Computed Binder Swaps on a C-Deglycosylation Enzyme Beta Subunit

The target is the C-deglycosylation enzyme beta subunit from Eubacteriales.

Target sequence: MDFTAFNERMVCEDKIRRYEADGIPLGYEFKLRYPTYRGAYVCNVEEMNVTVDGRRIEPRDMRFGVNGKWFLMSQIPELSTEYWFTGSKATMRILDGNGISDGKHTVKVEMKHKIPYTGYFGNYLVVDSDCEKTLDVE

Starting binder sequence: MIRQLRRAIAKTAERIRRAPEPDETDVVLLSDLMVVLRRAIRRARRRRGGGGDDDDDDDDLDLQ

Structure prediction before any mutation:
Amino acid sequence: MDFTAFNERMVCEDKIRRYEADGIPLGYEFKLRYPTYRGAYVCNVEEMNVTVDGRRIEPRDMRFGVNGKWFLMSQIPELSTEYWFTGSKATMRILDGNGISDGKHTVKVEMKHKIPYTGYFGNYLVVDSDCEKTLDVE
Amino acid sequence: MIRQLRRAIAKTAERIRRAPEPDETDVVLLSDLMVVLRRAIRRARRRRGGGGDDDDDDDDLDLQ
């Protein structure tokens, strides 16, 4: 089965939103959908790499928002009870005190994740999913 | 920018204190503001201090 057919849905909107407080830039954010035929517990995401305009984002600058909650990337392996539904948009938030300039930015997301699929190796299949998309700042 | 960040932190902390139940959005915002402030202070300190290798002696960067 070709799981890469869902990759185009991963960066699921055309917009980046600014993340600010009282006019002070804190960073920016964009939406993600889980790139499979069904959802998964968040701990099944073994790696997530984000590149913006060719620059790798440090995991410590990333915040993952799902189910109305926010998580550090270091918390992802512990999230065995947070389910990411295929219809739910998660938010990738990037802390950057310089904010983000107007116009277009290229975002690349690379995700390594476990998919429960009983036809392969008993319990699950490890898949690398990637999506690269040019987004506009809203 | 450091003064504006301190002001935003104070306003956010006051909203959390006054609320009957803390809003997670405000708690997360306070945490992120503190990270951005700490980075701004370190940047300003480097400009004043010149080019020392200061640094890696304190592994708990998020608490300073």

Every structure and every outcome below is computed, not measured.

1. What happens when the starting design, the first incumbent, takes the swaps L5A, E24D, D32L and L61I?
Prediction: this design ranks far worse, and the incumbent stays. Binder Asp32, on helix 2, hydrogen-bonds to target Tyr19 and forms a salt bridge with target Arg63; Leu5, on helix 1, rests against target Ile24. With the swaps, the model finds no dependable pose, so new contacts cannot be read. A likely factor is that Leu32 has no charge to offer Arg63, though four swaps arrive together.

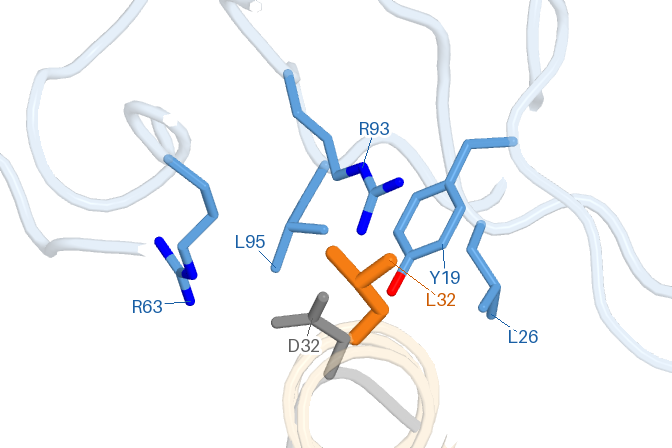
Close-up of D32L, laid onto the earlier design's pose, with the old side chain gray, the new one orange and target residues Tyr19, Leu26, Arg63, Arg93 and Leu95 blue. Only one of the repeated predictions is pictured each time, with dashes for its possible hydrogen bonds; the text counts only contacts that most of the models share.

2. What do L29M, on helix 2, and D62P, L63P and Q64N, in the C-terminal tail, do to the incumbent?
Prediction: the design ranks better, and all four swaps carry forward. Binder Met29 keeps its contact with target Ala21 but loses the one with Tyr19, while neighboring Leu33 gains Ala21. The three tail positions have no steady target contact before or after, and Lys11 loses its salt bridge with target Asp22. The contacts do not explain the gain.

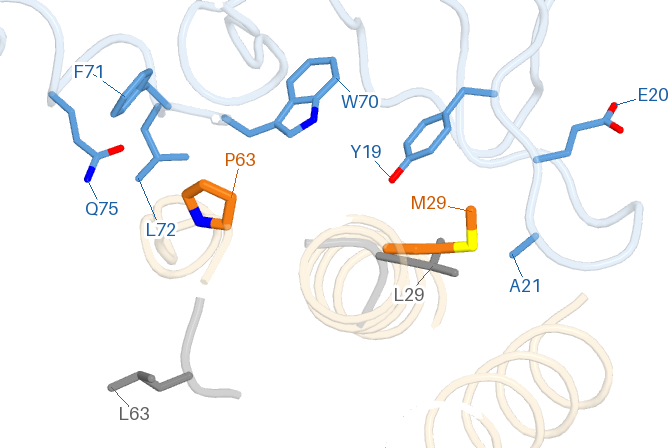
Close-up of L29M and L63P, with target residues Tyr19, Glu20, Ala21, Trp70, Phe71, Leu72 and Gln75.

3. How does the new incumbent respond to E24H, V28A and V36M on helix 2, plus D60N in the tail?
Prediction: the predicted effect is positive, and these swaps are kept too. Binder Asn60 now hydrogen-bonds to target Arg63 and to the backbone of Arg60, and lies against Leu72, where Asp60 only grazed Arg60. Ala28 still meets target Trp70, Met36 still meets Leu26, and His24 makes only light contact. The new polar contacts of Asn60 may help, but no swap is tested alone.

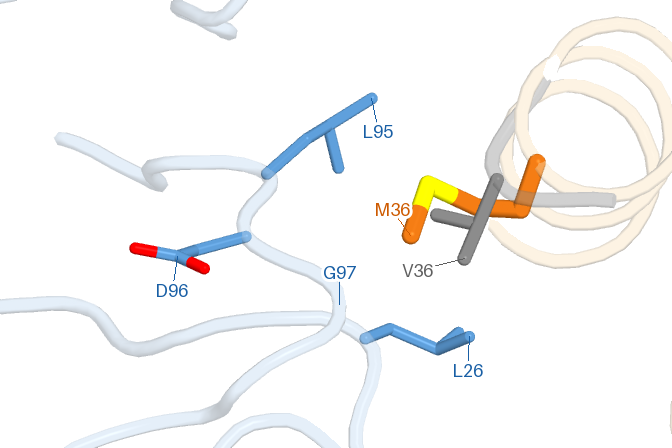
Close-up of V36M, with target residues Leu26, Leu95, Asp96 and Gly97.

4. Can the incumbent take A8E on helix 1, A28I on helix 2, and D57Q and D59E in the tail?
Prediction: it comes out far behind, and the incumbent stays. Binder Glu8 rests against target Ala21 and Ile24, but it also sits near Asp22, where Ala8 brought no charge. Ile28 keeps the contact with target Trp70, and the tail changes add at most a light touch on Arg60. Repulsion between Glu8 and Asp22 is a plausible cost, not a proven one.

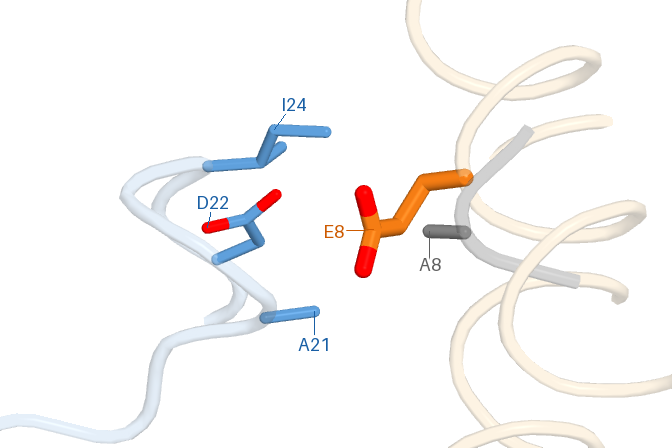
Close-up of A8E, with target residues Ala21, Asp22 and Ile24.

5. What if four helix 2 positions change at once, through L33V, V35A, M36R and R39Q?
Prediction: the design is predicted to weaken binding by a large margin, and it is set aside. In the incumbent, binder Leu33 covers target Ala21 and Leu26, Met36 also covers Leu26, and Arg39 pairs with Asp61 despite lying near Arg60. The variant has no reliable pose. Putting a charged Arg36 where Met36 met greasy Leu26 probably suits this patch poorly, though the share of each swap is unknown.

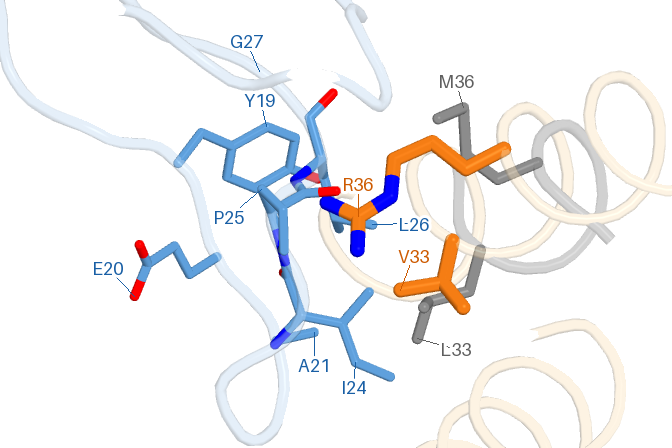
Close-up of M36R and L33V, laid onto the earlier design's pose, with target residues Tyr19, Glu20, Ala21, Ile24, Pro25, Leu26 and Gly27.

6. Do larger side chains fit, with Q4F and A8R on helix 1 and D32Y and L33F on helix 2?
Prediction: this design ranks far worse, leaving the incumbent in place. Binder Gln4 rests on target Ile24 and Ala8 lightly touches the same area, while Asp32 pairs with Arg63 and Leu33 covers Ala21 and Leu26. No trustworthy pose emerges after the swaps. Tyr32 lacks the negative charge that Asp32 presents to Arg63, which may be part of the trouble.

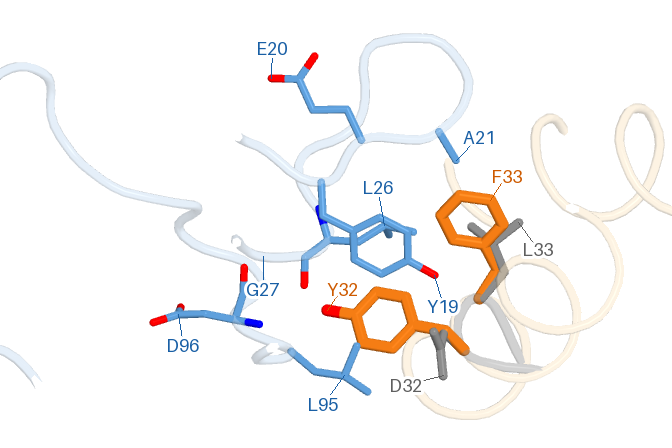
Close-up of D32Y and L33F, laid onto the earlier design's pose, with target residues Tyr19, Glu20, Ala21, Leu26, Gly27, Leu95 and Asp96.

7. What follows from K11E on helix 1, D32L and L33M on helix 2, and D56Y in the tail?
Prediction: the predicted effect is strongly negative, and none of the swaps is kept. Binder Lys11 makes a salt bridge with target Asp22, and Asp32 makes one with Arg63. K11E places a negative charge opposite a negative residue, and D32L removes the negative charge facing a positive one. Both changes run against simple charge matching, but the model gives no firm pose in which to check them.

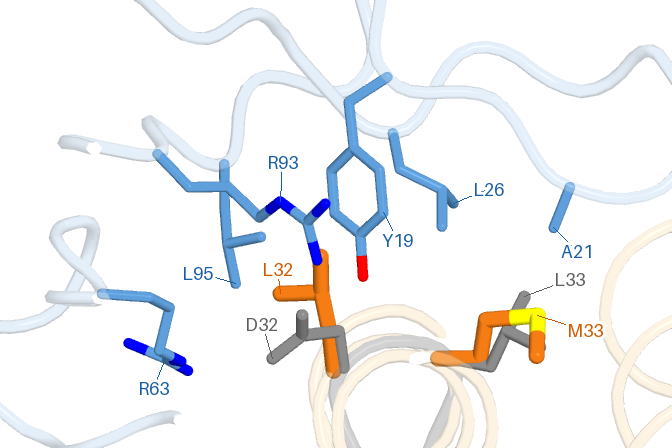
Close-up of D32L and L33M, laid onto the earlier design's pose, with target residues Tyr19, Ala21, Leu26, Arg63, Arg93 and Leu95.

8. Is more greasy bulk on helix 1 useful, with Q4M, L5F and A8L, when V35P is added on helix 2?
Prediction: the design ranks worse, so the incumbent holds. Binder Met4 keeps its contact with target Ile24, and Leu8 gains firmer contact with Ala21, Asp22 and Ile24, but Phe5 only grazes Ile24 and Leu26. On helix 2, Leu33 loses Ala21 and Met29 trades Tyr19 for Leu26. Proline fits poorly within a helix, so Pro35 may disturb this region.

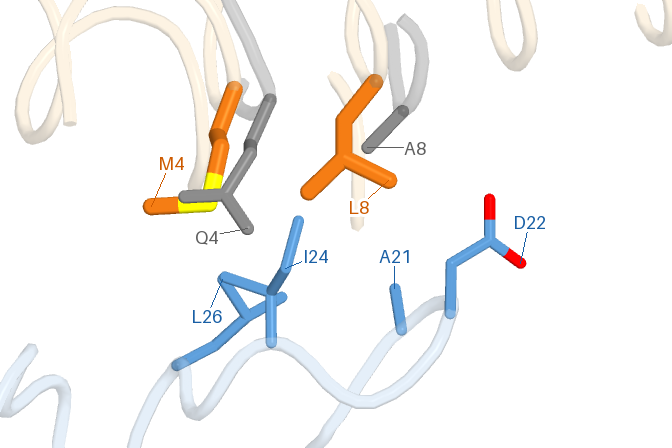
Close-up of A8L and Q4M, with target residues Ala21, Asp22, Ile24 and Leu26.

9. How does the incumbent fare with M29Y and R39N on helix 2, and D58W and N60Q in the tail?
Prediction: it comes out behind, and the swaps are dropped. Binder Tyr29 keeps target Tyr19 and Ala21 and adds Leu26, so that position loses no contact. Asn39, however, has no steady partner where Arg39 paired with target Asp61, and Gln60 makes none of Asn60's contacts with Arg60, Arg63 and Leu72. The lost salt bridge may matter, since neutral Asn cannot replace it.

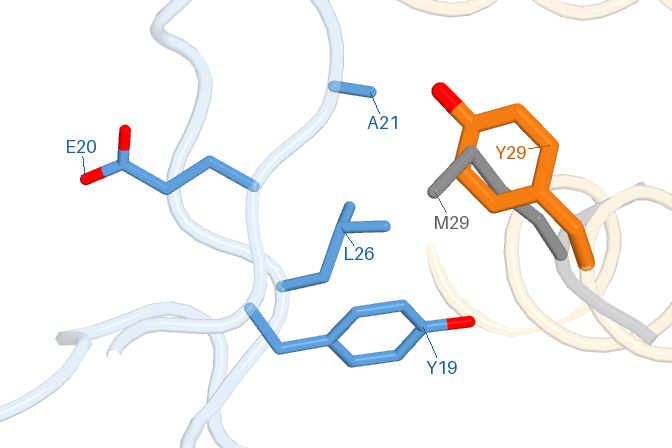
Close-up of M29Y, with target residues Tyr19, Glu20, Ala21 and Leu26.

10. Would a longer acid and a tyrosine serve helix 2, through D32E and M36Y, with D57S and D59A in the tail?
Prediction: binding is predicted to weaken greatly, and the incumbent remains. Yet binder Tyr36 gains hydrogen bonds to the backbone of target Leu26, Asp96 and Gly97. Glu32 keeps its contacts with Tyr19 and Leu95, but its salt bridge moves from Arg63 to Arg93. The tail swaps touch nothing steadily. The contacts do not account for so large a drop.

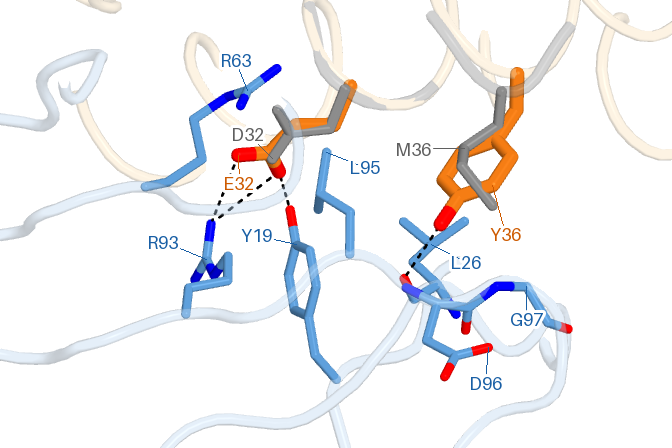
Close-up of D32E and M36Y, with target residues Tyr19, Leu26, Arg63, Arg93, Leu95, Asp96 and Gly97.

11. What do Q4R and K11R on helix 1, T25D on helix 2 and L61I in the tail bring?
Prediction: the design ranks better and becomes the incumbent with all four swaps. Binder Arg11 keeps the salt bridge with target Asp22 and adds close packing against it. Asp25 gains a hydrogen bond to Trp70, which Thr25 only grazed, and Arg4 still rests on Ile24. In the tail, Pro62 reaches Leu72 and Pro63 reaches Trp70. The added polar and nonpolar contacts fit the gain, but cannot be ranked.

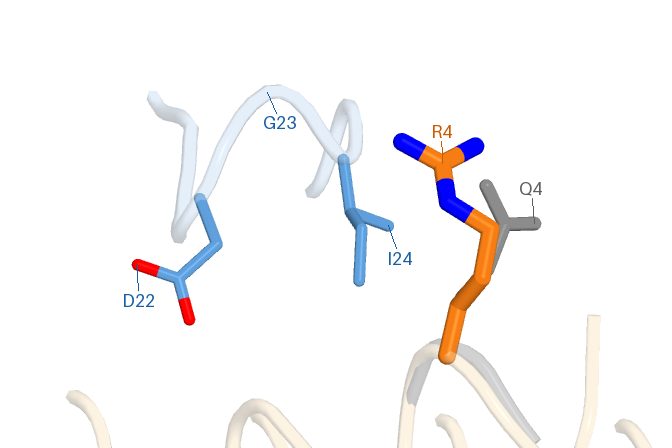
Close-up of Q4R, with target residues Asp22, Gly23 and Ile24.

12. What if the new incumbent takes D32A and L33Q on helix 2, with N60K and P63E in the tail?
Prediction: it ranks far worse, and the incumbent stays. The modelled binder shifts, and none of the four new side chains has a steady target contact. Gone are binder Asp32's links to target Tyr19 and Arg63, Leu33's contact with Ala21 and Leu26, and the tail's contacts with Arg60, Arg63, Trp70 and Leu72. Ala32 has no charge and Gln33 is polar, so both are likely poor substitutes.

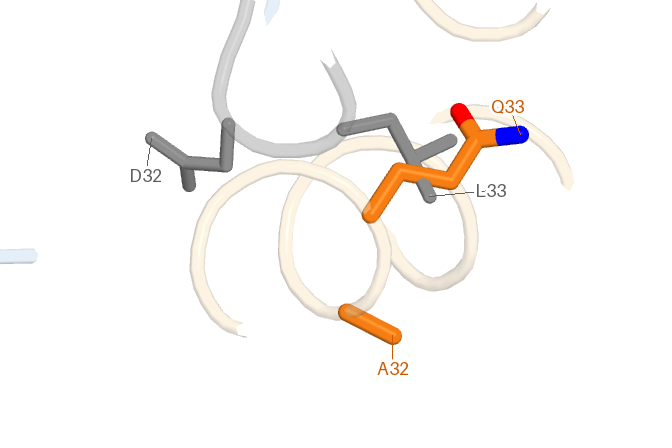
Close-up of D32A and L33Q, with the old binder laid onto the new pose and no target residue close enough to be drawn.

13. Does the incumbent depend on its tail contacts, when M29L on helix 2 joins N60E, P63D and N64Q?
Prediction: the design ranks about level with the incumbent, which is retained. Binder Leu29 still meets target Tyr19 and Ala21, much as Met29 does. All three tail residues lose their steady contacts, including Asn60's hydrogen bonds to Arg63 and the Arg60 backbone, and Asn64's to the Trp70 backbone. Those tail contacts therefore seem to add little here, unless another swap offsets their loss.

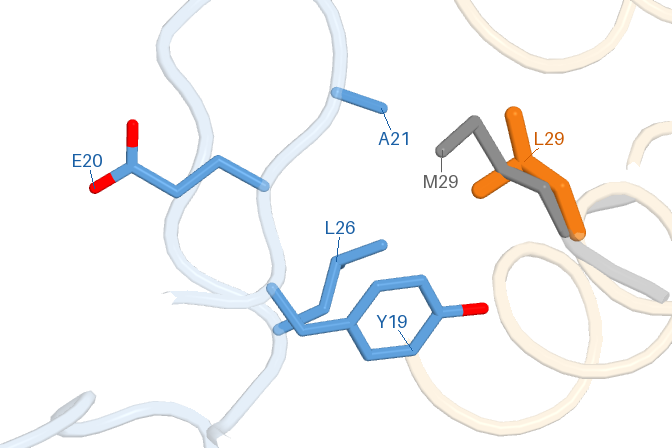
Close-up of M29L, with target residues Tyr19, Glu20, Ala21 and Leu26.

14. How much do the polar partners matter, when R11E, D25Q, D32N and P63I are combined?
Prediction: the predicted effect is negative and large, so nothing is carried forward. None of the four replacements makes steady contact. Binder Arg11's salt bridge with target Asp22, Asp25's hydrogen bond to Trp70 and Asp32's contacts with Tyr19, Arg63 and Leu95 all vanish. Glu11 has the wrong charge for Asp22, and Asn32 has none for Arg63, a reasonable but unseparated explanation.

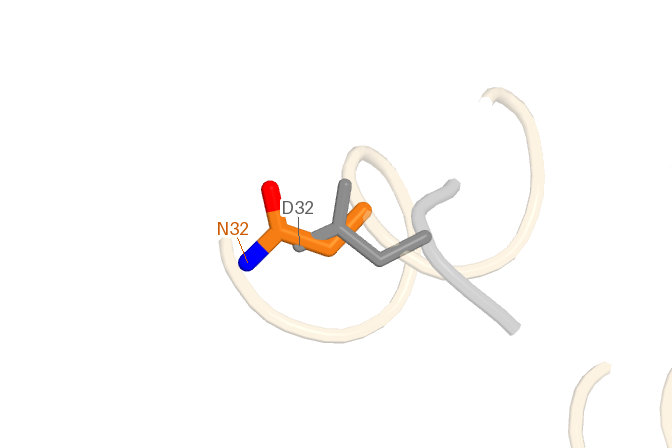
Close-up of D32N, with the old binder laid onto the new pose and no target residue close enough to be drawn.

15. Can A8Y on helix 1, D32E and R39A on helix 2, and I61L in the tail improve the incumbent?
Prediction: this design falls far behind, and the incumbent is unchanged. Binder Ala8 sits against target Asp22, Asp32 engages Tyr19 and Arg63, and Arg39 pairs with Asp61. The variant yields no pose worth trusting. Ala39 cannot form a salt bridge with Asp61, which may contribute; Glu32 keeps the acid's charge, so charge loss cannot be the fault at that position.

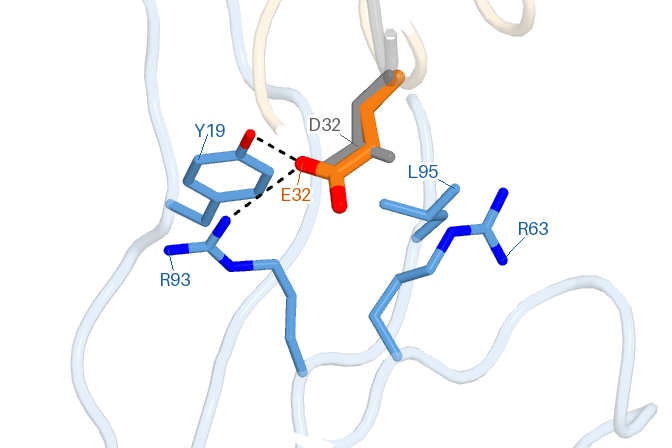
Close-up of D32E, with target residues Tyr19, Arg63, Arg93 and Leu95.

16. What results from R4E on helix 1, L33F and R39Q on helix 2, and N64Q in the tail?
Prediction: the design is predicted to weaken binding severely, and the incumbent stands. Binder Phe33 keeps target Ala21 and Leu26 and even adds Ile24. Elsewhere, Glu4 only grazes Ile24, Gln39 has just a light touch on Asp61, and Gln64 loses the Trp70 backbone and Phe71. Neutral Gln39 cannot keep the salt bridge, one possible cause among several.

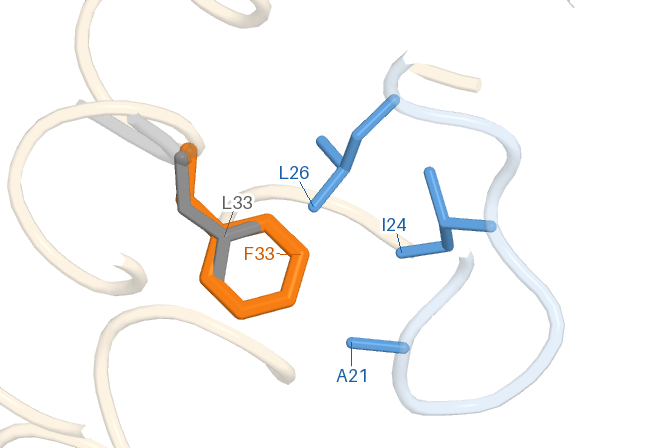
Close-up of L33F, with target residues Ala21, Ile24 and Leu26.

17. And what do L5Q and A8W on helix 1, with H24F and D25L on helix 2, do?
Prediction: it ranks far worse, and the incumbent is kept. Binder Trp8 covers more of the target, meeting Ala21, Asp22 and Ile24, and Gln5 still touches Ile24. But Leu25 loses Asp25's hydrogen bond to Trp70, Phe24 has no steady contact, and Leu33 loses Ala21. Greasy Leu25 cannot replace that hydrogen bond, a likely but unisolated cost.

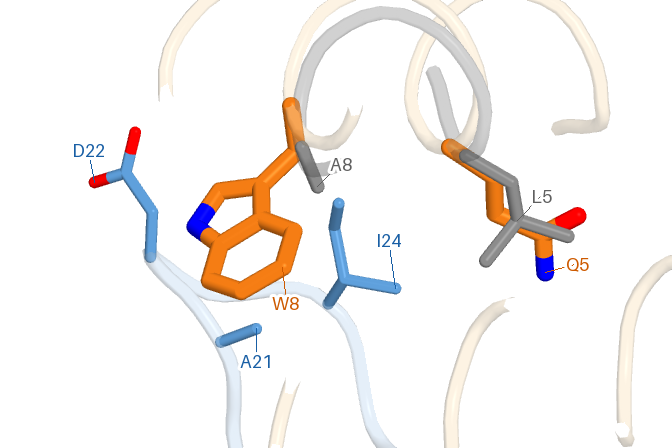
Close-up of A8W and L5Q, with target residues Ala21, Asp22 and Ile24.

Which design is the overall best? It is the one from trial 11, carrying the swaps of trials 2, 3 and 11, and it ranks far better than the start in the prediction.

Final binder sequence: MIRRLRRAIARTAERIRRAPEPDHDDVAMLSDLMVMLRRAIRRARRRRGGGGDDDDDDDNIPPN

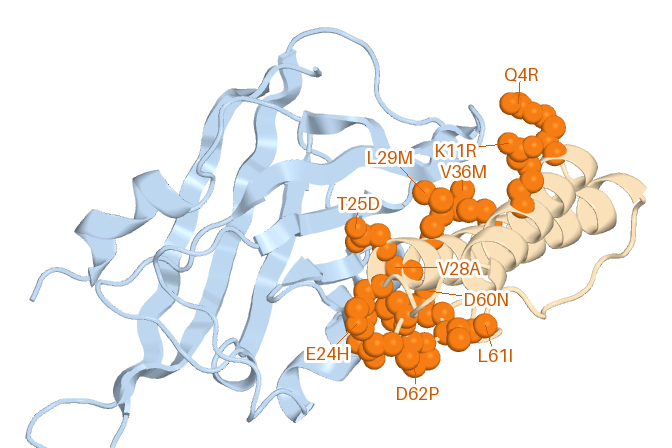
The whole final complex, with the target pale blue, the binder pale orange and the side chains that differ from the start shown as orange spheres.

What does this target want from a binder? The predictions favor an acid at binder position 32, facing target Tyr19 and Arg63. Asp is the best seen: Leu, Tyr, Ala, Asn and even Glu all appear in designs that rank far worse, though always with other swaps. They also favor Leu33 over target Ala21 and Leu26, since every set replacing it falls far behind.

Positive charge suits positions 11 and 39, opposite target Asp22 and Asp61. Lys or Arg serves at 11, while Glu there appears only in losing sets, as do the neutral replacements for Arg39. Near target Trp70, Asp25 and small Ala28 belong to the best design. Position 29 accepts Met or Leu beside Tyr19 and Ala21.

On helix 1, Leu5 and small Ala8 are the safer choices, because larger or charged residues at 8 bring no predicted gain even when they add contacts. The tail looks more forgiving: its contacts can disappear with little predicted change. What to avoid, then, is mismatched charge, disruption around Asp32 and Leu33, and the assumption that more contacts mean stronger binding. As the swaps are tested in groups, these remain leanings, not rules.